How does a small protein grip a helical surface where leucines and alanines lie beside long, positively charged side chains? This site on an IclR family transcriptional regulator from Pseudomonadota offers nonpolar patches to bury, but its arginine and lysine need water or polar partners.

The target sequence is: MKNPSETDVKSARRVVQIFQLFAELRQPVPLSLVSKRLELPKSSCLALLKTLEANGYLYRLNDGKDYYPTRRIFNEARIITENDPLLSSMGPLLHGLRVATGETVYLAKREGHLSHYVEVVESDQPLRYAASVGEKRQLHIGAAGQCLLAAMPDDERDALIDELELTKFSAHTITSAAKLKKTLAEGQARGWYLSVGGYQSGVASIGGYVWINGEPYAIVVAGPTERIVDNEQSIGRAVAALCKKVTQQR

The starting minibinder, of 68 residues, is: RRRRRRRLLVIYLSIFLAALGIESDDDDDDDFVDFVIRATRSDPRLRRKLDAYYAAYDAFHDDDDDDD

Backbone model:
Amino acid sequence: MKNPSETDVKSARRVVQIFQLFAELRQPVPLSLVSKRLELPKSSCLALLKTLEANGYLYRLNDGKDYYPTRRIFNEARIITENDPLLSSMGPLLHGLRVATGETVYLAKREGHLSHYVEVVESDQPLRYAASVGEKRQLHIGAAGQCLLAAMPDDERDALIDELELTKFSAHTITSAAKLKKTLAEGQARGWYLSVGGYQSGVASIGGYVWINGEPYAIVVAGPTERIVDNEQSIGRAVAALCKKVTQQR
Amino acid sequence: RRRRRRRLLVIYLSIFLAALGIESDDDDDDDFVDFVIRATRSDPRLRRKLDAYYAAYDAFHDDDDDDD
């Protein structure tokens, strides 16, 4: 029962792939492109698209040649997200950290080689780190990525780091696997993970990680470099305290 | 609802005290609350900072469940 290939329902997988394709392309898509990208016969793709249209999840454009998702999937995803019991208790805690630090606070999770912002509590200061839920970042450019890497078992973490493309975004970006591994070790010893200018020279971040229902998340404070660096100990202790208390809720 | 608000308050206070460099290793919420009471009784500056911090947190959430 636990073999993923034996429990994989092809038609369900294909529907997922169709919505992923719309998100990737961000435009109306004709049958022929769906067939090409999913590597499926046109007749199979047409059956899937017609089913989704009949159930109100797609509509047609450009003389019926193209398909696009309706707002139904968005409305349902919003309701599901608003009622997520795993994350609903984190909002007040992130707000508490934002009040304690005065800076933007966010919660992130790893999706493959990227971090994904799942909740953001923005600073109310005019000069601030601005970010939105759904944004993605490379794992080597900030404290979120450091936390998410640090939460992995050592051998799996090191293997992933060796696979990452450590693209340079600023003069301060970590561009070597050895430097990234050393930075993670320093964060582990310190009790929080620090990134100064890894994405943008004017932005710094401090983070820690927690496990929520068996999944690792990063809790991160981000803002202008001077404020973050000048207050590193205060912010770091606050982040560590929150992470400890969330872990103790087990 | 009251139990959740108490647990959140404990965590909120833990965050603020840690930011100030004030540590408590109490795992029990009641022991932690006793620690905070003792610390604020002997330190009026700490009490004022905690009051301001809590007020800012409470105002930000704008929750109608405020008991007073």
């Amino acid at each position: 029962m636990k073999n993923p290939s034996e429990t994989d329902v092809k038609s369900a997988r294909r529907v997922v792939q169709i919505f992923q394709l719309f998100a990737e392309l961000r435009q109306p898509v004709p049958l022929s492109l769906v067939s090409k990208r999913l590597e499926l016969p046109k007749s199979s793709c047409l059956a899937l698209l017609k089913t989704l249209e009949a159930n109100g999840y797609l509509y047609r454009l450009n003389d019926g040649k193209d398909y696009y998702p309706t707002r139904r999937i968005f409305n349902e995803a919003r309701i599901i997200t608003e009622n997520d019991p795993l994350l609903s208790s984190m909002g007040p805690l992130l707000h508490g950290l934002r009040v304690a630090t005065g800076e933007t606070v966010y919660l992130a999770k790893r999706e493959g080689h990227l971090s994904h912002y799942v909740e953001v509590v923005e600073s109310d200061q005019p000069l601030r780190y601005a970010a939105s839920v759904g944004e993605k970042r490379q794992l080597h450019i900030g404290a979120a990525g450091q936390c998410l890497l640090a939460a992995m078992p050592d051998d799996e973490r090191d293997a992933l780091i060796d696979e990452l493309e450590l693209t340079k975004f600023s003069a301060h970006t970590i561009t070597s696997a050895a430097k990234l591994k050393k930075t993670l070790a320093e964060g582990q010893a310190r009790g929080w993970y620090l990134s100064v200018g890894g994405y943008q020279s004017g932005v710094a971040s401090i983070g820690g990680y927690v496990w929520i229902n068996g999944e690792p998340y990063a809790i991160v404070v981000a803002g202008p470099t001077e404020r973050i660096v000048d207050n590193e100990q205060s912010i770091g202790r606050a982040v560590a305290a929150l992470c400890k208390k969330v872990t103790q809720q087990r | 609802r009251r139990r959740r608000r108490r647990r959140l308050l404990v965590i909120y206070l833990s965050i603020f005290l840690a930011a100030l460099g004030i540590e408590s290793d109490d795992d029990d919420d009641d022991d932690f609350v006793d620690f905070v009471i003792r610390a604020t009784r002997s330190d009026p500056r700490l009490r004022r900072k905690l009051d301001a911090y809590y007020a800012a947190y409470d105002a930000f959430h704008d929750d109608d469940d405020d008991d007073d």

All structures and binding effects here come from computation, not experiment. Each mutant is made from, and compared with, the best design so far, called the template.

## Mutant 1

What follows from Arg7→Met + Phe60→Val? In binder helix 1, Arg7 hydrogen-bonds to the backbone of target Lys245, despite their like charges; in helix 3, Phe60 rests against target His95.

The mutant ranks far lower, with no reliable bound structure. Losing a hydrogen bond and an aromatic contact may outweigh any relief from repulsion.

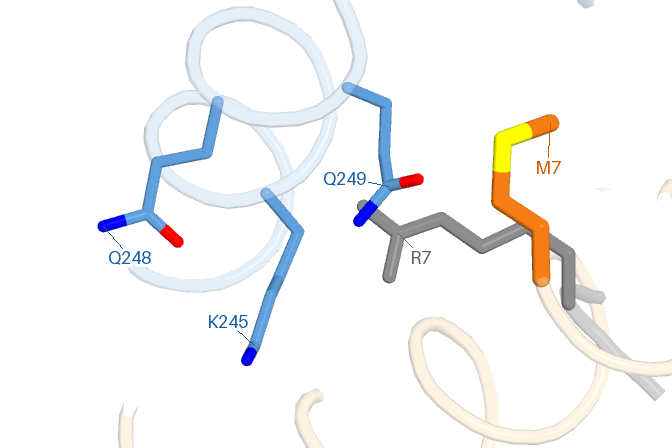
Arg7→Met near target Lys245, Gln248 and Gln249, with the old side chain gray, the new one orange and target residues blue. Each close-up shows one of several predicted models, with close polar atoms joined by dashes; the text counts only contacts that most of the models share.

## Mutant 2

Binder loop residue Gly21 grazes target Arg237, while Tyr57 in helix 3 meets target Pro92. How does Gly21→Tyr + Tyr57→Phe fare?

Predicted binding is greatly reduced, and the binder's placement becomes uncertain. The loop may need glycine's flexibility, though the missing hydroxyl could also matter.

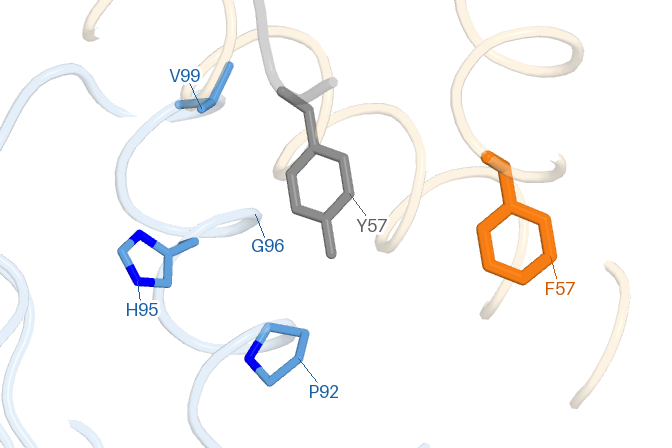
Tyr57→Phe, overlaid on the template's pose, near target Pro92, His95 and Val99.

## Mutant 3

What about Leu8→Ala + Tyr12→Leu + Ala18→Leu + Ala19→Ser, all in helix 1? Leu8 touches target Leu93, and Tyr12 covers target Gly96. Both alanines hydrogen-bond through their backbones to target Arg237, and Ala19 also to Ser234.

This set is predicted to be strongly deleterious, leaving no dependable contacts to read. Plausibly it removes packing in one place while crowding another.

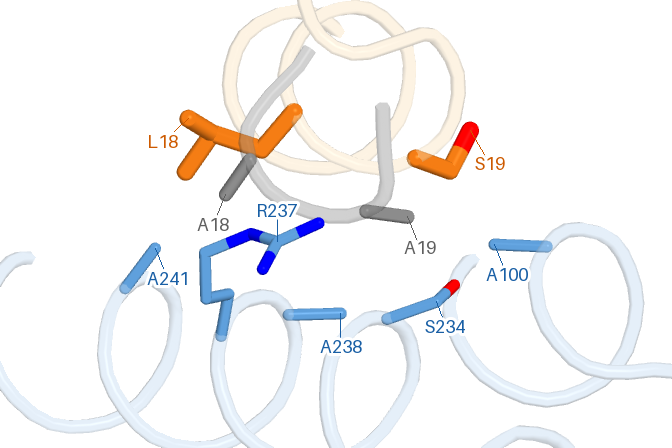
Ala18→Leu and Ala19→Ser near target Ser234, Arg237 and Ala238.

## Mutant 4

Binder Ile11 lies against target Leu93 and Lys245, and Ala18 against target Arg237. What does Ile11→Leu + Ala18→Glu do?

It is predicted to weaken binding severely, and no clear complex emerges. Glutamate could in principle pair with arginine, but its bulk, or leucine's different branching, may spoil the fit.

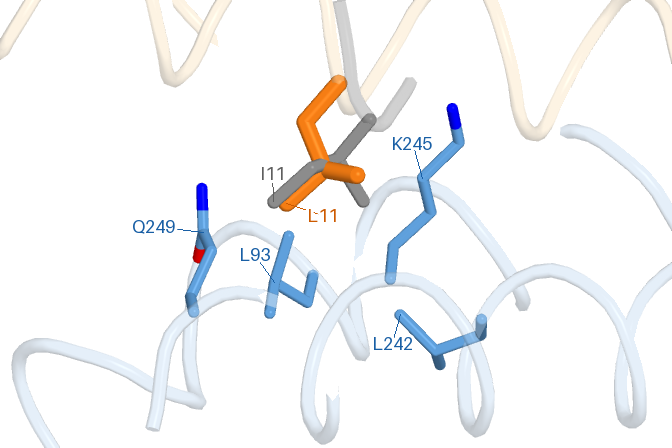
Ile11→Leu near target Leu93, Leu242 and Lys245.

## Mutant 5

Target Lys245 contacts binder Ser14 in helix 1 and brushes Asp26 in the binder's loop. Where does Ser14→Lys + Asp26→Glu rank?

Far lower, without a trustworthy pose. Repulsion between the two lysines is a reasonable suspect, although that substitution is not tested alone.

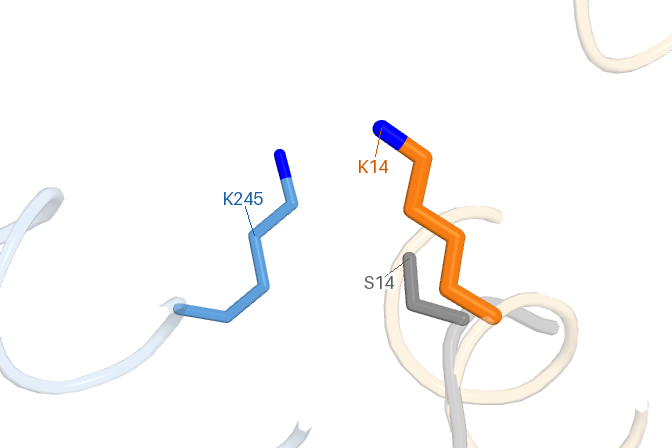
Ser14→Lys beside target Lys245.

## Mutant 6

What happens with Ala18→Tyr + Ala19→Ser + Asp26→Leu + Tyr57→Phe? The alanines sit by target Arg237, Asp26 skims target Lys245, and Tyr57 leans on target Pro92.

Predicted binding is sharply reduced, and the interface cannot be placed reliably. Larger residues at the alanines might push their backbone hydrogen bonds out of reach.

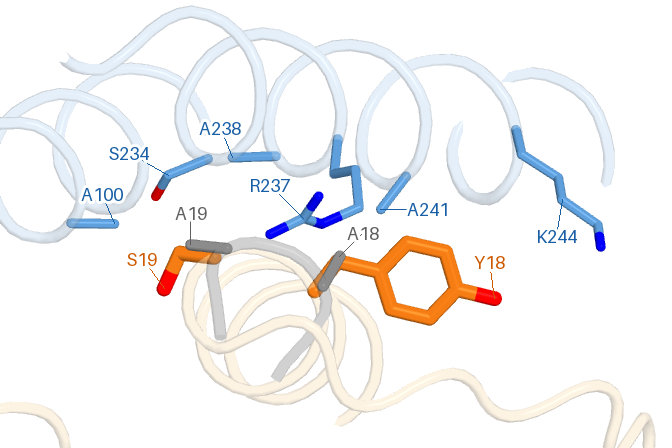
Ala18→Tyr and Ala19→Ser near target Ser234, Arg237 and Ala241.

## Mutant 7

Binder Arg7 and Ile11 both meet target Lys245, Ala19 bonds to target Ser234 and Arg237, and Ala56 in helix 3 just reaches target Val99. What comes of Arg7→Lys + Ile11→Val + Ala19→Leu + Ala56→Thr?

The combination ranks far lower, with no settled binding mode. Crowding at position 19 or thinner packing at 11 could be responsible.

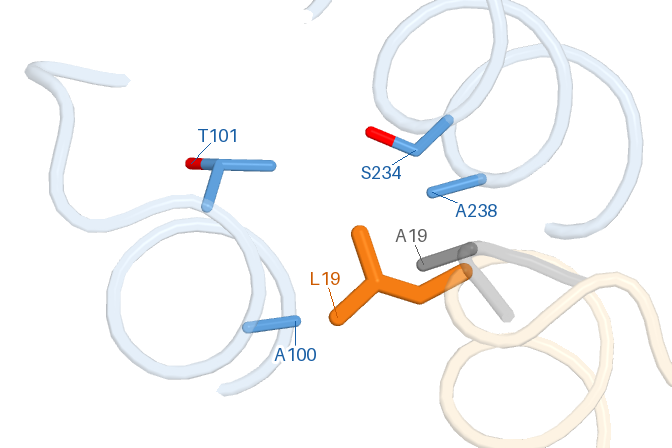
Ala19→Leu near target Ala100, Thr101, Ser234 and Ala238.

## Mutant 8

Binder Ile15 nestles among target Leu97, Ala238 and Leu242, whereas Gly21 has only glancing contact with target Arg237. How does Ile15→Leu + Gly21→Tyr compare?

The pair is predicted to be highly deleterious and yields no credible pose. Leucine may fit this patch poorly, but Gly21→Tyr, shared with mutant 2, could explain both losses.

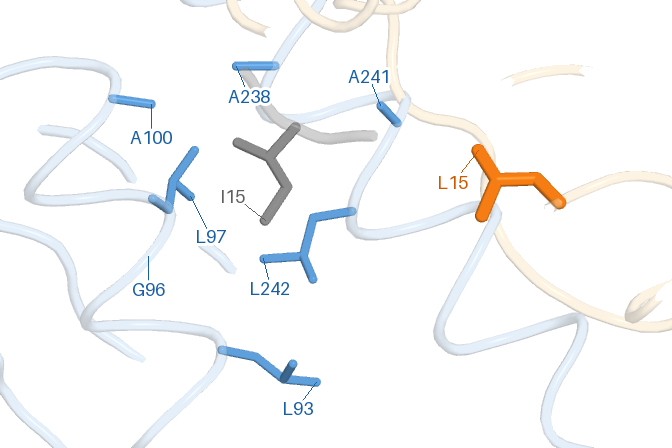
Ile15→Leu, overlaid on the template's pose, near target Leu97, Ala238 and Leu242.

## Mutant 9

And Ala19→Leu + Phe60→Glu? Ala19 adjoins target Ser234 and Arg237, and Phe60 covers target His95.

Predicted binding is again much reduced, with the pose unresolved. Added bulk at 19 or a charge replacing the ring at 60 may be the cost. The starting design remains the template.

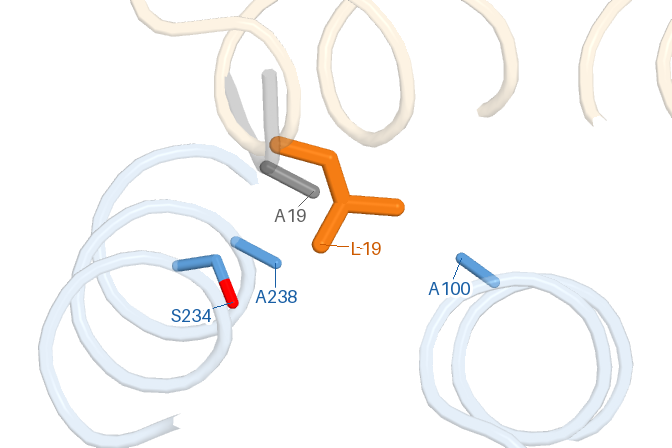
Ala19→Leu near target Ala100, Ser234 and Ala238.

## Mutant 10

Binder Tyr12 lies over target Gly96, while Tyr54 in helix 3 has no lasting target contact. What does Tyr12→Trp + Tyr54→Arg do?

It ranks higher and becomes the template. Trp12 spreads across target His95, Gly96 and Val99 and hydrogen-bonds to the backbone of Pro92. Binder Phe60 also gains contact with Pro92, while Arg7 loses its bond to target Lys245. Because glycine has no side chain, it probably leaves room for the broad indole ring, though Arg54 may contribute indirectly.

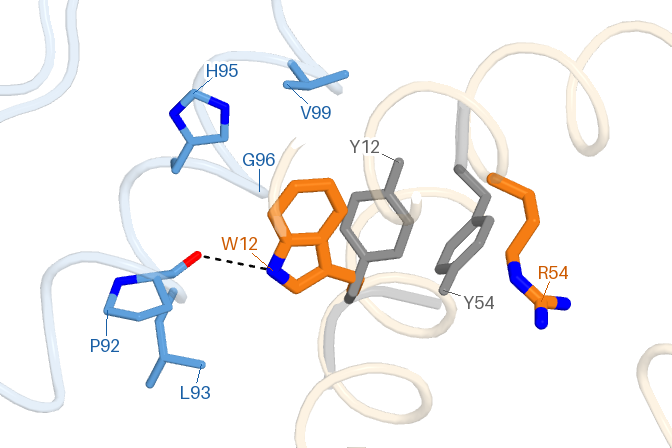
Tyr12→Trp + Tyr54→Arg, with target Pro92, His95, Gly96 and Val99.

## Mutant 11

What about Ile15→Gln + Phe60→Tyr? Ile15 occupies the patch around target Leu97 and Leu242, and Phe60 now spans target Pro92 and His95.

These substitutions are predicted to weaken binding greatly, and no convincing complex forms. Burying a polar amide among leucines is a likely penalty, although the added hydroxyl cannot be excluded.

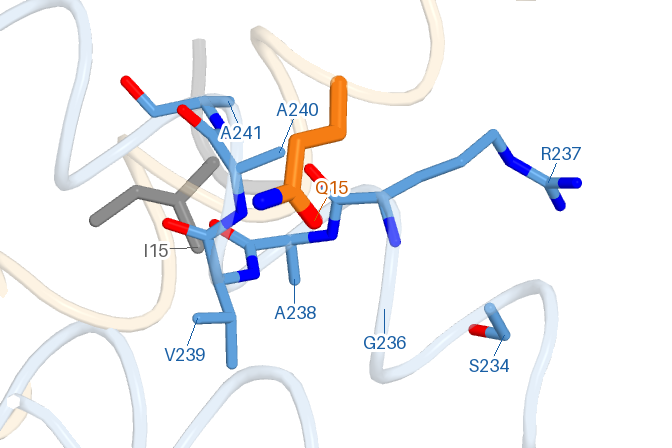
Ile15→Gln, overlaid on the template's pose, near target Arg237, Ala238 and Ala241.

## Mutant 12

Leu20 ends binder helix 1, hardly reaching target Arg237, and His61 in helix 3 makes no consistent target contact. How does Leu20→Asn + His61→Met fare?

Predicted binding is improved, and both substitutions are carried forward. Asn20 still only grazes Arg237, and Met61 finds no steady partner. Binder Arg7 is no longer near the like charge of target Lys245, and Leu8 leaves target Leu93. These contacts do not clearly explain the gain.

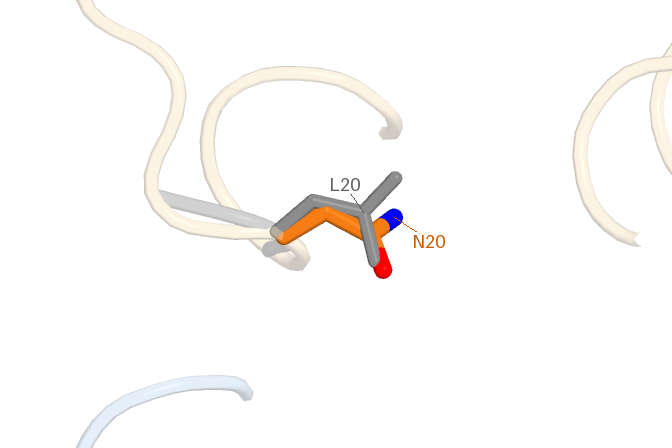
Leu20→Asn, with no target residue close enough to draw.

## Mutant 13

What follows from Leu8→Val + Asp26→Ile + Tyr57→Phe + Phe60→Leu? In this template Leu8 touches target Pro92, Asp26 brushes target Lys245, Tyr57 has no regular target partner, and Phe60 meets target Pro92 and His95.

The set is predicted to be beneficial and gives the new template. Val8 contacts target Leu93, Leu60 keeps both of phenylalanine's partners, and neither Ile26 nor Phe57 steadily engages the target. Restored packing against Leu93 may help, but no substitution can be credited alone. Tyr57→Phe also appears in two much poorer mutants, so a group's result is no verdict on each member.

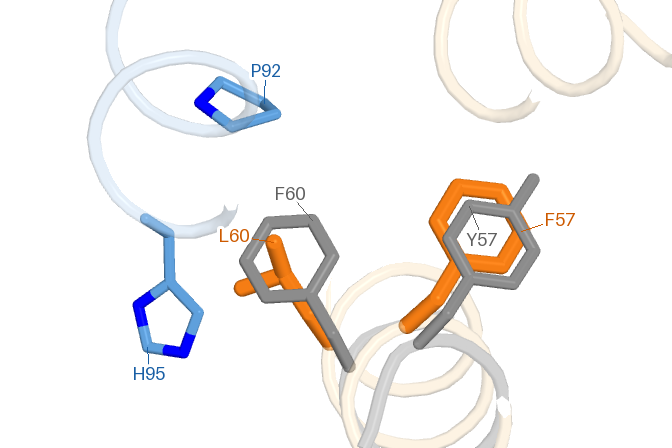
Phe60→Leu and Tyr57→Phe, with target Pro92 and His95.

## Mutant 14

Neither Ile22 in the binder's loop nor Arg41 in helix 2 keeps contact with the target. Where does Ile22→Val + Arg41→Ala rank?

About level with the template, which stays. The new residues also lack steady contacts, presumably leaving the interface as it is.

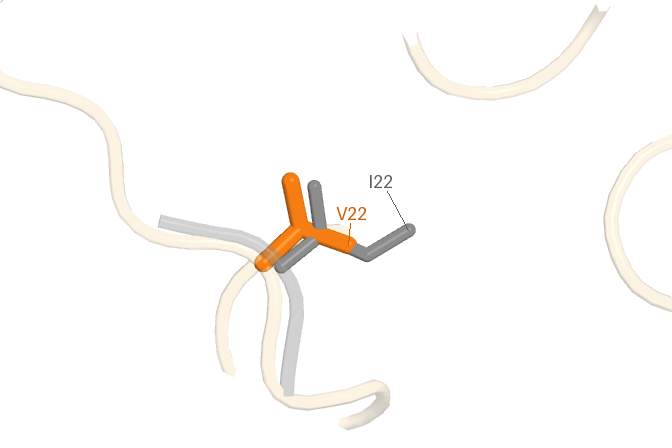
Ile22→Val, with no target residue near enough to show.

## Mutant 15

Binder Ser14 rests against target Lys245, and Leu60 against target Pro92 and His95. What does Ser14→Glu + Leu60→Ile bring?

Predicted binding is essentially unchanged, so neither is kept. Glu14 retains the packing and adds a salt bridge to Lys245. Ile60 holds His95 but loses Pro92, which binder Met61 picks up. Gains and losses may cancel, or the salt bridge may scarcely repay the cost of displacing water from its charges.

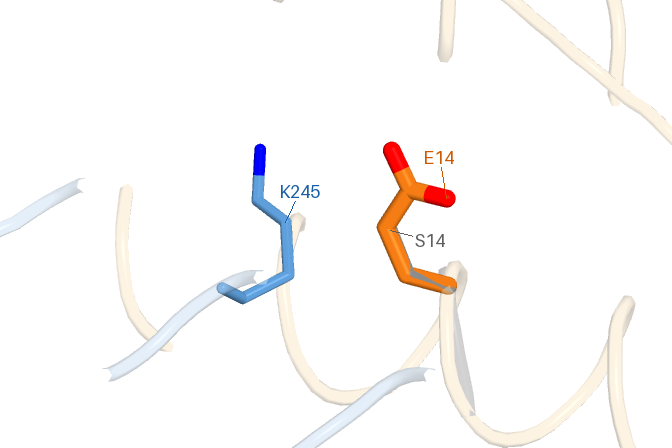
Ser14→Glu beside target Lys245.

## Mutant 16

How does Leu60→Ile + Asp64→Leu compare? Leu60 spans target Pro92 and His95, while Asp64, a turn further along helix 3, has no stable target contact.

The pair is predicted to be neutral, and the template stands. Ile60 again touches only His95, while Leu64 reaches Pro92, suggesting that packing is redistributed with little net gain.

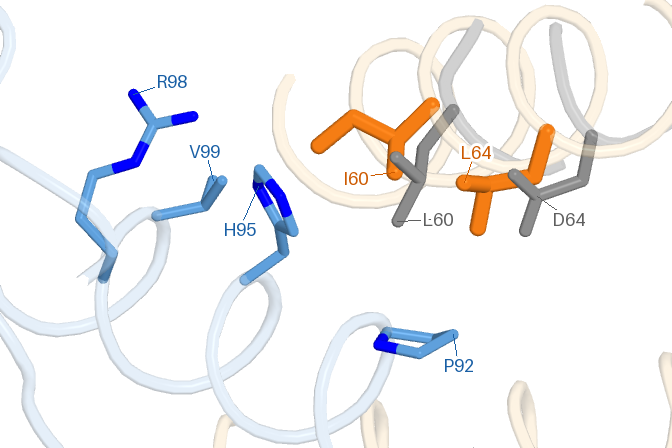
Leu60→Ile + Asp64→Leu near target Pro92 and His95.

## What the site asks for

The best design is mutant 13, which ranks far higher than the start and carries Leu8→Val + Tyr12→Trp + Leu20→Asn + Asp26→Ile + Tyr54→Arg + Tyr57→Phe + Phe60→Leu + His61→Met.

Its sequence is: RRRRRRRVLVIWLSIFLAANGIESDIDDDDDFVDFVIRATRSDPRLRRKLDAYRAAFDALMDDDDDDD

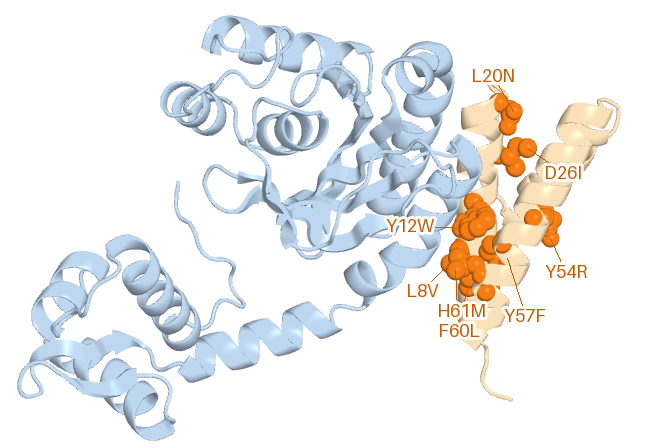
The final complex, with the target pale blue, the binder pale orange and side chains that differ from the start as orange spheres.

What, then, do the predictions favor? In this confidently modelled interface, binder helix 1 presents a nonpolar ridge: Val8 and Ile11 on target Leu93, and Ile15 among target Leu97, Ala238 and Leu242. Trp12 supplies a broad ring over target Gly96 and a hydrogen bond to the Pro92 backbone. Small alanines at binder positions 18 and 19 make backbone hydrogen bonds to target Arg237 and Ser234, respectively.

From helix 3, Tyr53 bonds to the backbone of target Gly96 and covers Val99 and Ala100, while Ala56 also meets Val99. A sizeable nonpolar residue at binder position 60 covers target His95 and, as leucine or phenylalanine, Pro92. Position 14, facing target Lys245, accepts serine or glutamate.

The predictions argue against lysine at binder position 14, a polar residue at 15, larger residues at 18 or 19, and tyrosine in place of Gly21. Each warning is an inference, since every one of those substitutions comes with others.